# Editing a minibinder against a DUF4176 protein

The target is a DUF4176 domain-containing protein from Coriobacteriaceae.

Target sequence: MIECPEFLPLGSVVRLRGSQKTMMVIGRALVMTKDDGSKEYYDYSFCLYPEGLIGDAVVYSNHDCIDEVLFEGYRNDDDAKALAEIAEILPKVTVPRANPQPNEEW

Starting binder sequence: QRIVTGRYSEEAIAAMQAFLARMDSIRQKRDENGEDVDEDIEEAIEDFFDAMDKNMGKNSVWLLAFA

The two are predicted to dock like this:
Amino acid sequence: MIECPEFLPLGSVVRLRGSQKTMMVIGRALVMTKDDGSKEYYDYSFCLYPEGLIGDAVVYSNHDCIDEVLFEGYRNDDDAKALAEIAEILPKVTVPRANPQPNEEW
Amino acid sequence: QRIVTGRYSEEAIAAMQAFLARMDSIRQKRDENGEDVDEDIEEAIEDFFDAMDKNMGKNSVWLLAFA
Repeated sequence: MIECPEFLPLGSVVRLRGSQKTMMVIGRALVMTKDDGSKEYYDYSFCLYPEGLIGDAVVYSNHDCIDEVLFEGYRNDDDAKALAEIAEILPKVTVPRANPQPNEEW
Repeated sequence: QRIVTGRYSEEAIAAMQAFLARMDSIRQKRDENGEDVDEDIEEAIEDFFDAMDKNMGKNSVWLLAFA
């Protein structure tokens, strides 16, 4: 069971705990399948701000790792619908929430 | 920090679309009949994860919900 956080909108700009880098939310509610076939869940994917998505440089982390919200992105009815669908699914997900380590260099 | 790359195959996209359609049907059943759909949702999620396992491979990342 995954507790649903108060998701930020796509395009939100944040700083993660343990990092001086600013990040932009580009995805929400993701499952990763690792090399060994095991799965873990992440609240967010980010790219670097203001660099944007450079190739495949994506950072995955969770809502409780957000230290500061610098800008809240755009919200509309489509965003609200997406969040309602996520909130409906997460309580039924049995994949564990990941516990990523902070990385100041990235 | 974790960097993962990948593309959704046509089969994975079809699985995602099938999951969306199945969830819409479940919601309609709940809304029209007032039924408890918890088992329906759990089964749909299980089938979705299985389909994504078959179509995405290791070292992949995929969305649980999508517009």

All structures and binding effects here are predictions from computer-modelled interfaces, not measurements.

## Alanine 65 to valine, alanine 67 to glutamine

What happens when these two small residues in the binder's tail grow? The variant is predicted to improve binding greatly and becomes the working design. Ala65 touched only target Ile86, whereas Val65 also reaches Glu85. Gln67 meets target Ala82, where alanine had no steady contact. Fuller coverage of this target helix probably helps, though either edit could be responsible.

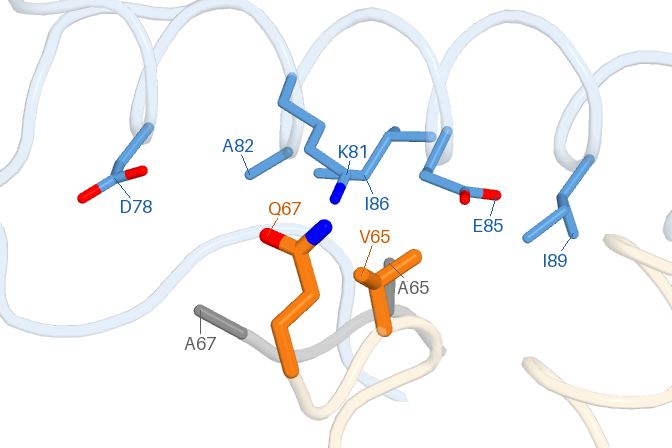
Alanine 65 to valine and alanine 67 to glutamine near target Ala82, Glu85 and Ile86, with old side chains gray, new ones orange and target residues blue. Here and below, any dashes link polar atoms that lie close in one sampled model; the description keeps to bonds found in a majority of the models.

## Serine 60 to glycine, valine 61 to phenylalanine

How does the binder's strand respond to glycine beside an aromatic ring? The pair is computed to be strongly unfavorable and is dropped. Ser60 made a backbone hydrogen bond with target Thr33, which Gly60 loses. Phe61 keeps valine's contacts with target Met32 and Tyr60 but trades Leu30 for Tyr42. Flexible glycine or the bulky ring may loosen the pairing between strands.

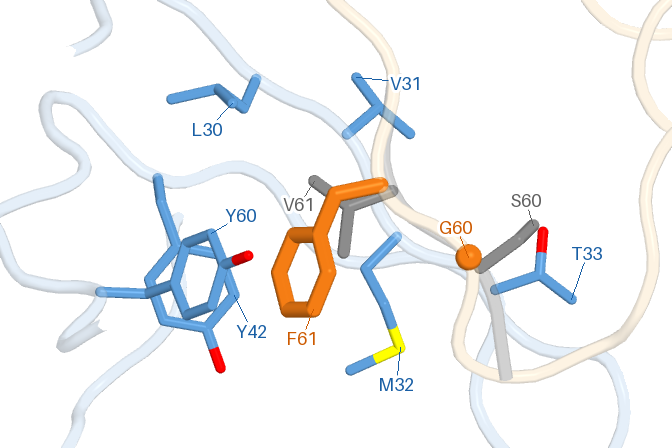
Serine 60 to glycine and valine 61 to phenylalanine beside target Leu30, Met32, Thr33, Tyr42 and Tyr60.

## Arginine 2 to glutamate, valine 65 to tyrosine

What follows from a charge reversal near the binder's start and a ring in its tail? The variant is expected to hurt badly and is discarded. Glu2 loses arginine's faint contact with the target. Tyr65 retains target Glu85 and Ile86, adds Ala82 and hydrogen-bonds to Glu85. These gains do not explain the result, though the ring may be awkwardly large here.

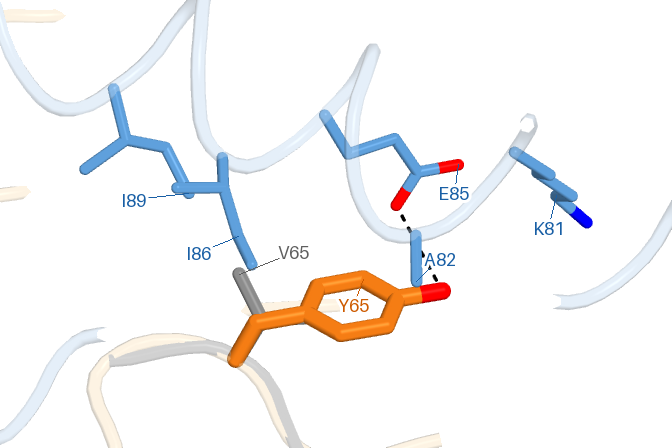
Valine 65 to tyrosine against target Ala82, Glu85 and Ile86.

## Aspartate 53 to glutamate, lysine 58 to serine

What about a longer acid on the binder's second helix and a shorter residue in the following loop? Together they are predicted to be very harmful, so neither stays. Glu53 preserves the salt bridge to target Lys39. Ser58, however, only grazes the target loop where lysine rested on Asp35 and Gly37. Losing that reach, and a positive charge near an acidic loop, is a plausible cost.

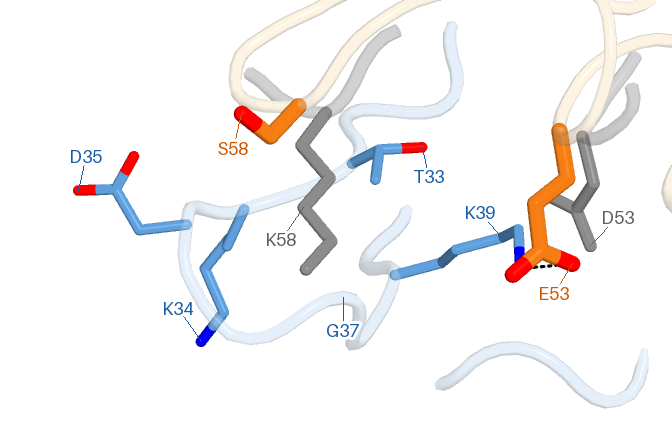
Aspartate 53 to glutamate and lysine 58 to serine near target Asp35, Gly37 and Lys39.

## Valine 61 to tyrosine, tryptophan 62 to phenylalanine

How do these neighboring edits in the binder's strand fare? They are predicted to impair binding, and the working design stands. Like phenylalanine before it, Tyr61 exchanges target Leu30 for Tyr42. Phe62 keeps tryptophan's backbone hydrogen bond and packing with target Val31 but gives up Thr33 and Lys39. A second setback with a ring at 61 suggests that valine fits better.

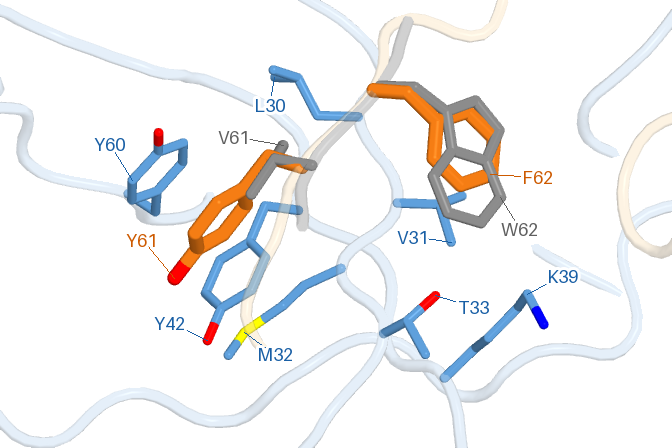
Valine 61 to tyrosine and tryptophan 62 to phenylalanine near target Leu30, Val31, Thr33, Lys39 and Tyr42.

## Arginine 2 to phenylalanine, asparagine 59 to arginine

What if the binder loses an arginine near its start and gains one on its strand? This is computed to be unfavorable and is not kept. Phe2 finds no steady partner. Arg59 preserves asparagine's backbone bond to target Thr33 and adds a salt bridge to Asp35. The contacts leave the decline unexplained, although exposed salt bridges often gain little over contact with water.

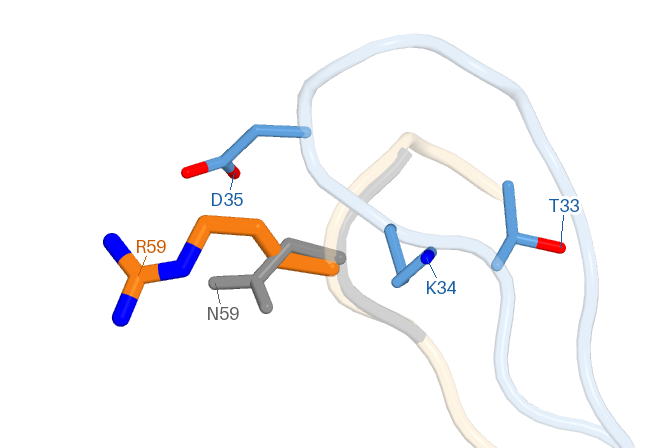
Asparagine 59 to arginine beside target Thr33 and Asp35.

## Asparagine 59 to tyrosine, leucine 64 to threonine

What do these edits at either end of the binder's strand do? They are expected to hurt severely and are set aside. The variant has no reliable placement, so its contacts are unknown. Asn59 had bonded to target Thr33, while Leu64 made a backbone bond to Ala29 and nestled against Ala29, Val31 and Tyr41. Shorter, polar threonine may serve that hydrophobic patch poorly, but Tyr59 could also be responsible.

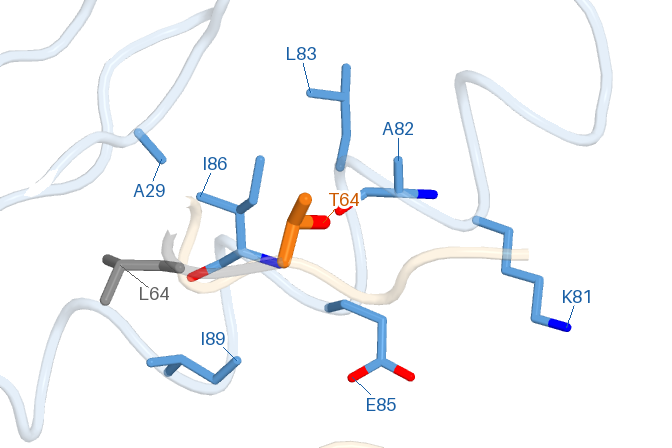
Leucine 64 to threonine near target Ala29, Ile86 and Ile89, with the variant overlaid on the earlier design's pose.

## Threonine 5 to tyrosine, isoleucine 45 to methionine

How does the binder take a ring in its opening loop and an unbranched side chain on its second helix? The combination is predicted to be harmful and is left behind. Tyr5 loses threonine's contact with target Asp56. Met45 keeps target Ile89 and Lys92 and extends to Val93. That extra reach may not repay the lost contact or the cost of ordering flexible methionine.

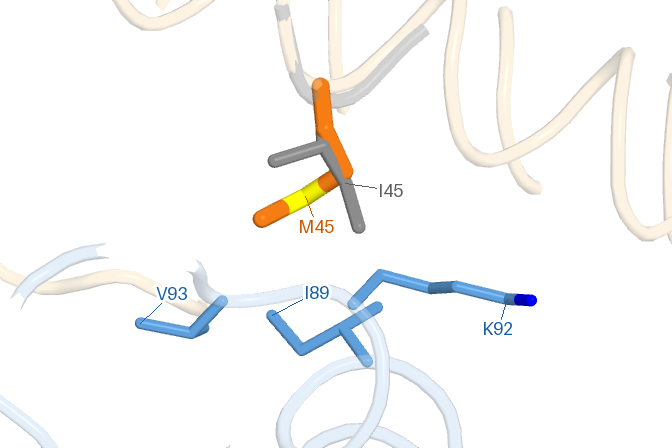
Isoleucine 45 to methionine against target Ile89, Lys92 and Val93.

## Arginine 2 to glutamate, tryptophan 62 to tyrosine

What happens when the earlier charge reversal accompanies a smaller ring on the binder's strand? The variant is predicted to improve binding and becomes the working design. Glu2 again has no steady contact. Tyr62 holds target Val31 through backbone and side chain while releasing Thr33 and Lys39, and binder Asn59 regains a hydrogen bond to target Asp35.

The contacts do not clearly explain the gain. Still, Glu2 is evidently tolerable, which casts suspicion on Tyr65 in their earlier pairing.

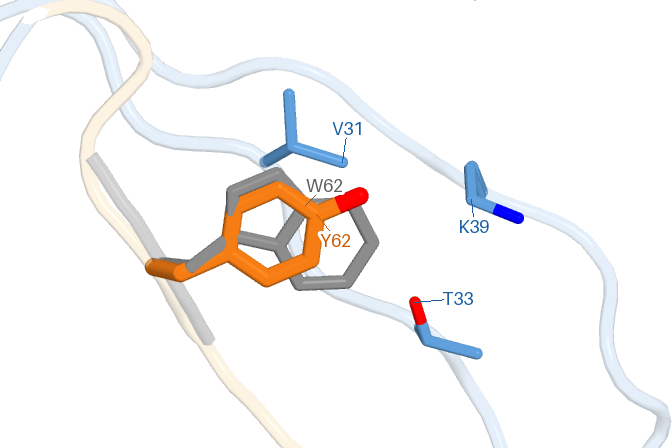
Tryptophan 62 to tyrosine near target Val31, Thr33 and Lys39.

## Isoleucine 3 to serine, leucine 63 to proline

What comes of serine near the binder's start and proline at the end of its strand? The pair is predicted to be helpful, and both edits join the working design. Position 3 has no steady target contact before or after. Pro63 only brushes target Leu30, against which leucine packed, but binder Leu64 now reaches target Ile89. Proline's restricted backbone may position that neighbor well, although Ser3 could contribute indirectly.

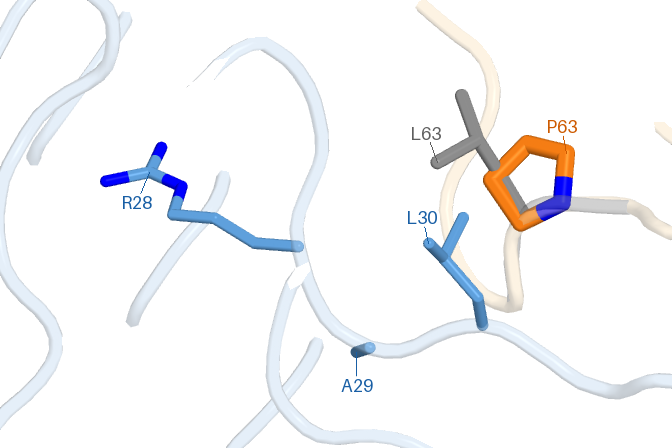
Leucine 63 to proline beside target Arg28, Ala29 and Leu30.

## Isoleucine 45 to leucine, tyrosine 62 to lysine

What is the effect of an isomer swap in the binder's second helix and a positive charge on its strand? The variant is computed to be highly unfavorable and is rejected. It cannot be placed with confidence. Ile45 had rested on target Ile89 and Lys92, and Tyr62 on Val31. Lysine may cover Val31 poorly and repel nearby target Lys39, while leucine's different branching could also matter.

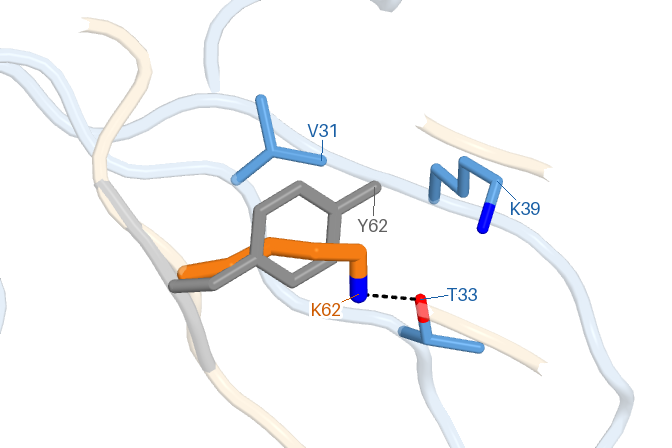
Tyrosine 62 to lysine near target Val31, Thr33 and Lys39.

## Asparagine 59 to tyrosine, glutamine 67 to methionine

How does the binder fare with Tyr59 again, this time alongside a new final residue? These edits are predicted to impair binding sharply and are not carried forward. Tyr59 keeps the backbone bond to target Thr33 but loses asparagine's hydrogen bond to Asp35. Met67 leaves target Ala82 and barely reaches Lys81. Both variants containing Tyr59 do poorly, suggesting that a ring is unwelcome here.

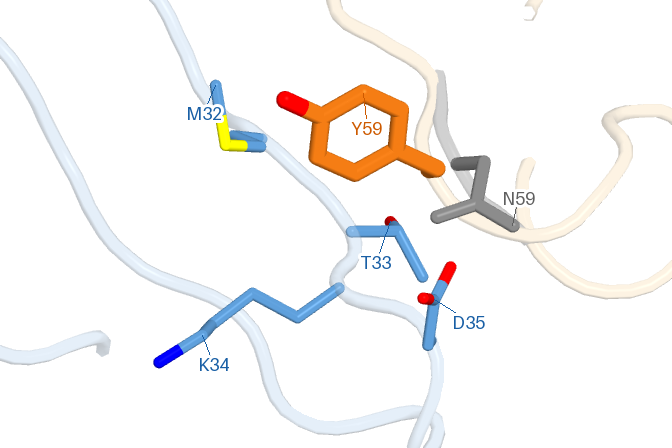
Asparagine 59 to tyrosine beside target Thr33 and Asp35.

## Lysine 58 to tyrosine, valine 61 to arginine

What if the binder's positive charge moves from loop to strand? The variant is expected to hurt considerably, leaving the working design unchanged. Tyr58 keeps target Asp35 but exchanges Gly37 for Thr33 and Lys34. Arg61 adds target Leu30 to Met32 and Tyr60, placing a charge among largely hydrophobic groups. Binder Ser60 also loses its backbone bond to target Thr33, so disturbed strand pairing may be the cost.

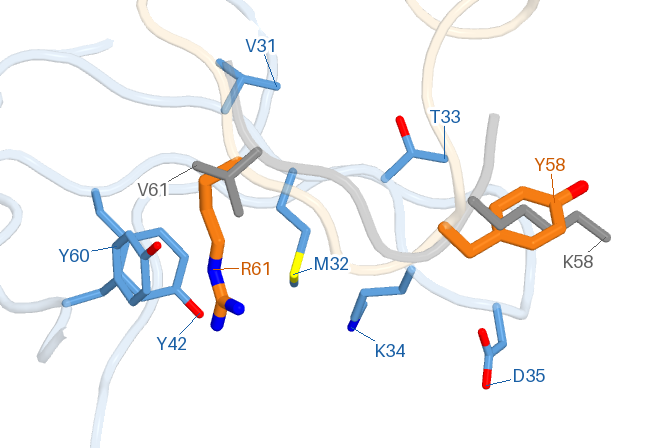
Lysine 58 to tyrosine and valine 61 to arginine near target Met32, Thr33, Asp35 and Tyr60.

## Lysine 58 to phenylalanine, asparagine 59 to histidine

What do two rings do where the binder's loop enters its strand? They are predicted to be harmful, and neither is retained. Phe58 touches target Asp35 and Gly37 as lysine did, but without the charge. His59 keeps the backbone bond to target Thr33 and loses Asp35. Binder Leu64 also slips off target Ile89. The acidic loop seems to gain nothing from aromatic partners.

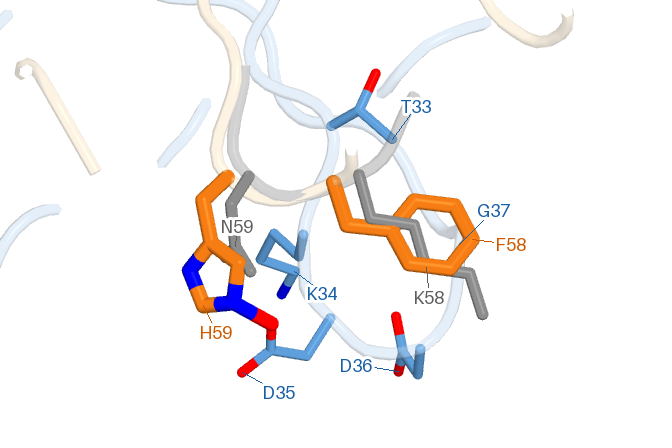
Lysine 58 to phenylalanine and asparagine 59 to histidine along target Thr33, Asp35 and Gly37.

## Leucine 20 to alanine, arginine 27 to phenylalanine

How much do these edits on the binder's first helix matter? The pair is predicted to be harmless but brings no clear gain, so it is not adopted. Ala20 loses leucine's contact with target Glu85. Phe27 replaces arginine's salt bridges to target Glu85 and Glu88 with packing against Glu88. Those bridges may contribute little, or the ring may compensate.

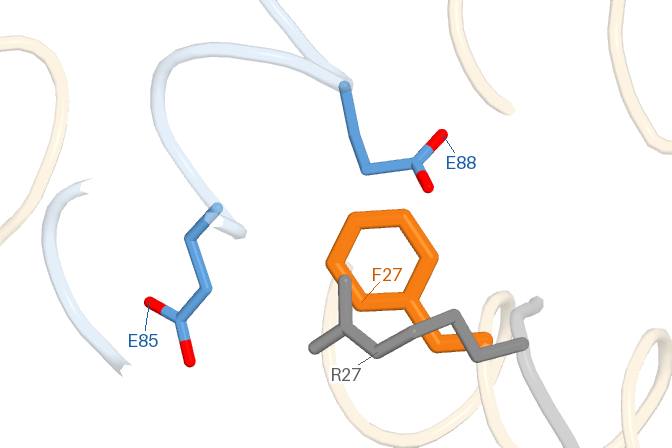
Arginine 27 to phenylalanine beside target Glu85 and Glu88.

## Lysine 58 to arginine, tyrosine 62 to arginine

What results from placing arginines in both the binder's loop and its strand? The variant is computed to be very unfavorable and is dropped. No dependable bound arrangement emerges. Arg58 preserves the charge that lay by target Asp35, while Arg62 replaces the ring on target Val31. As lysine at 62 accompanied the same outcome, a positive charge there is the likelier cause.

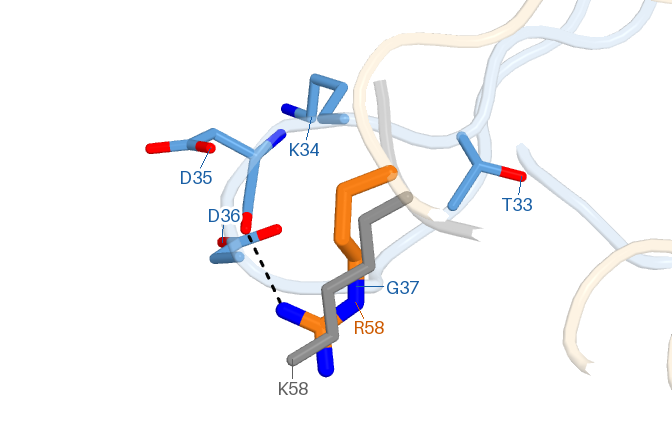
Lysine 58 to arginine near target Asp35, Asp36 and Gly37.

## Aspartate 53 to alanine, glutamine 67 to aspartate

What if the binder loses an acid from its second helix and gains one at its end? The edits are predicted to impair binding substantially and are discarded. Ala53 cannot form the salt bridge to target Lys39, and Asp67 loses glutamine's contact with target Ala82. Either loss could matter, and the new negative charge may be repelled by Asp78 and Glu85 on that target helix.

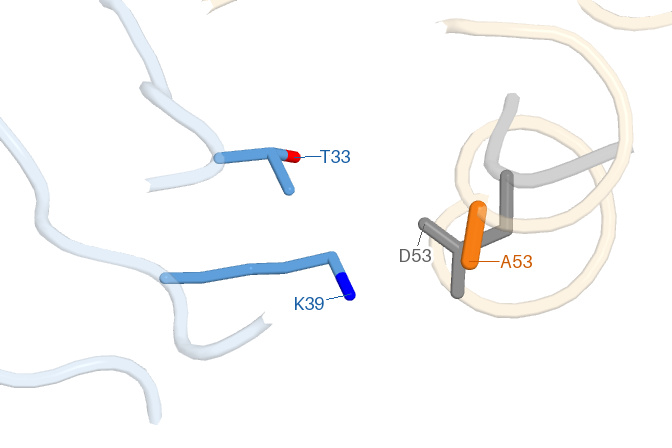
Aspartate 53 to alanine near target Thr33 and Lys39.

## Arginine 30 to lysine, asparagine 59 to glycine

What follows from a different base on the binder's first helix and no side chain at 59? The variant is expected to neither help nor hurt, and the working design stays. Lys30 loses the salt bridge to target Glu88. Gly59 gives up target Asp35 yet retains the backbone bond to Thr33. This suggests that the Asp35 hydrogen bond is dispensable, and that bulk better explains the earlier setbacks at 59.

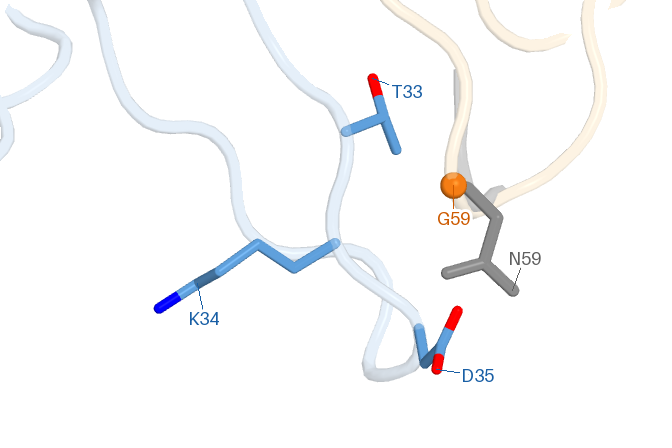
Asparagine 59 to glycine beside target Thr33 and Asp35.

## What the target wants from a binder

The best design carries Glu2, Ser3, Tyr62, Pro63, Val65 and Gln67. Its modelled interface is confident, and it is predicted to bind far better than the starting design.

Final binder sequence: QESVTGRYSEEAIAAMQAFLARMDSIRQKRDENGEDVDEDIEEAIEDFFDAMDKNMGKNSVYPLVFQ

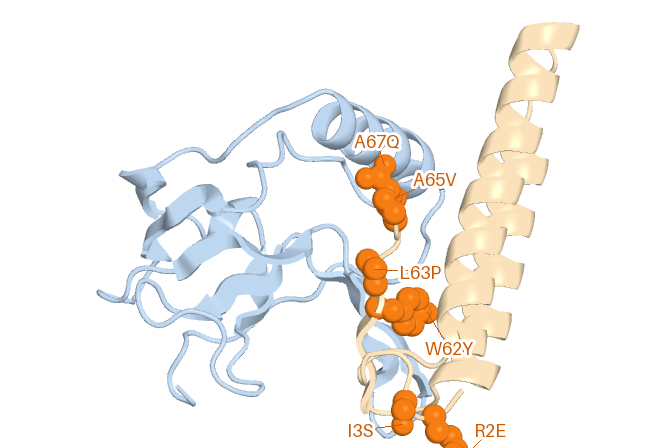
The final complex, with the target pale blue, the binder pale orange and side chains that differ from the start as orange spheres.

Because the edits came in pairs, preferences at single positions remain inferences. The predictions favor backbone pairing of binder residues 59, 60, 62 and 64 with target Thr33, Val31 and Ala29. Along that stretch they favor a small residue at 59, serine at 60, compact valine at 61 against target Met32 and Tyr60, tyrosine over Val31 at 62, and proline at 63 leading into hydrophobic Leu64.

Against the target's helical surface, the favored binder residues are Val65 on Ile86, neutral Gln67 on Ala82 and Ile45 on Ile89 and Lys92. Unedited binder Phe19 and Phe49 add hydrophobic packing. Among charges, the predictions favor binder Asp53 by target Lys39 and Lys58 by Asp35, while the salt bridges from binder Arg27 and Arg30 appear replaceable.

The predictions argue against bulky side chains at binder positions 59, 61 and 65, positive charge at 62, and edits that weaken the strand pairing, even when they add contacts elsewhere.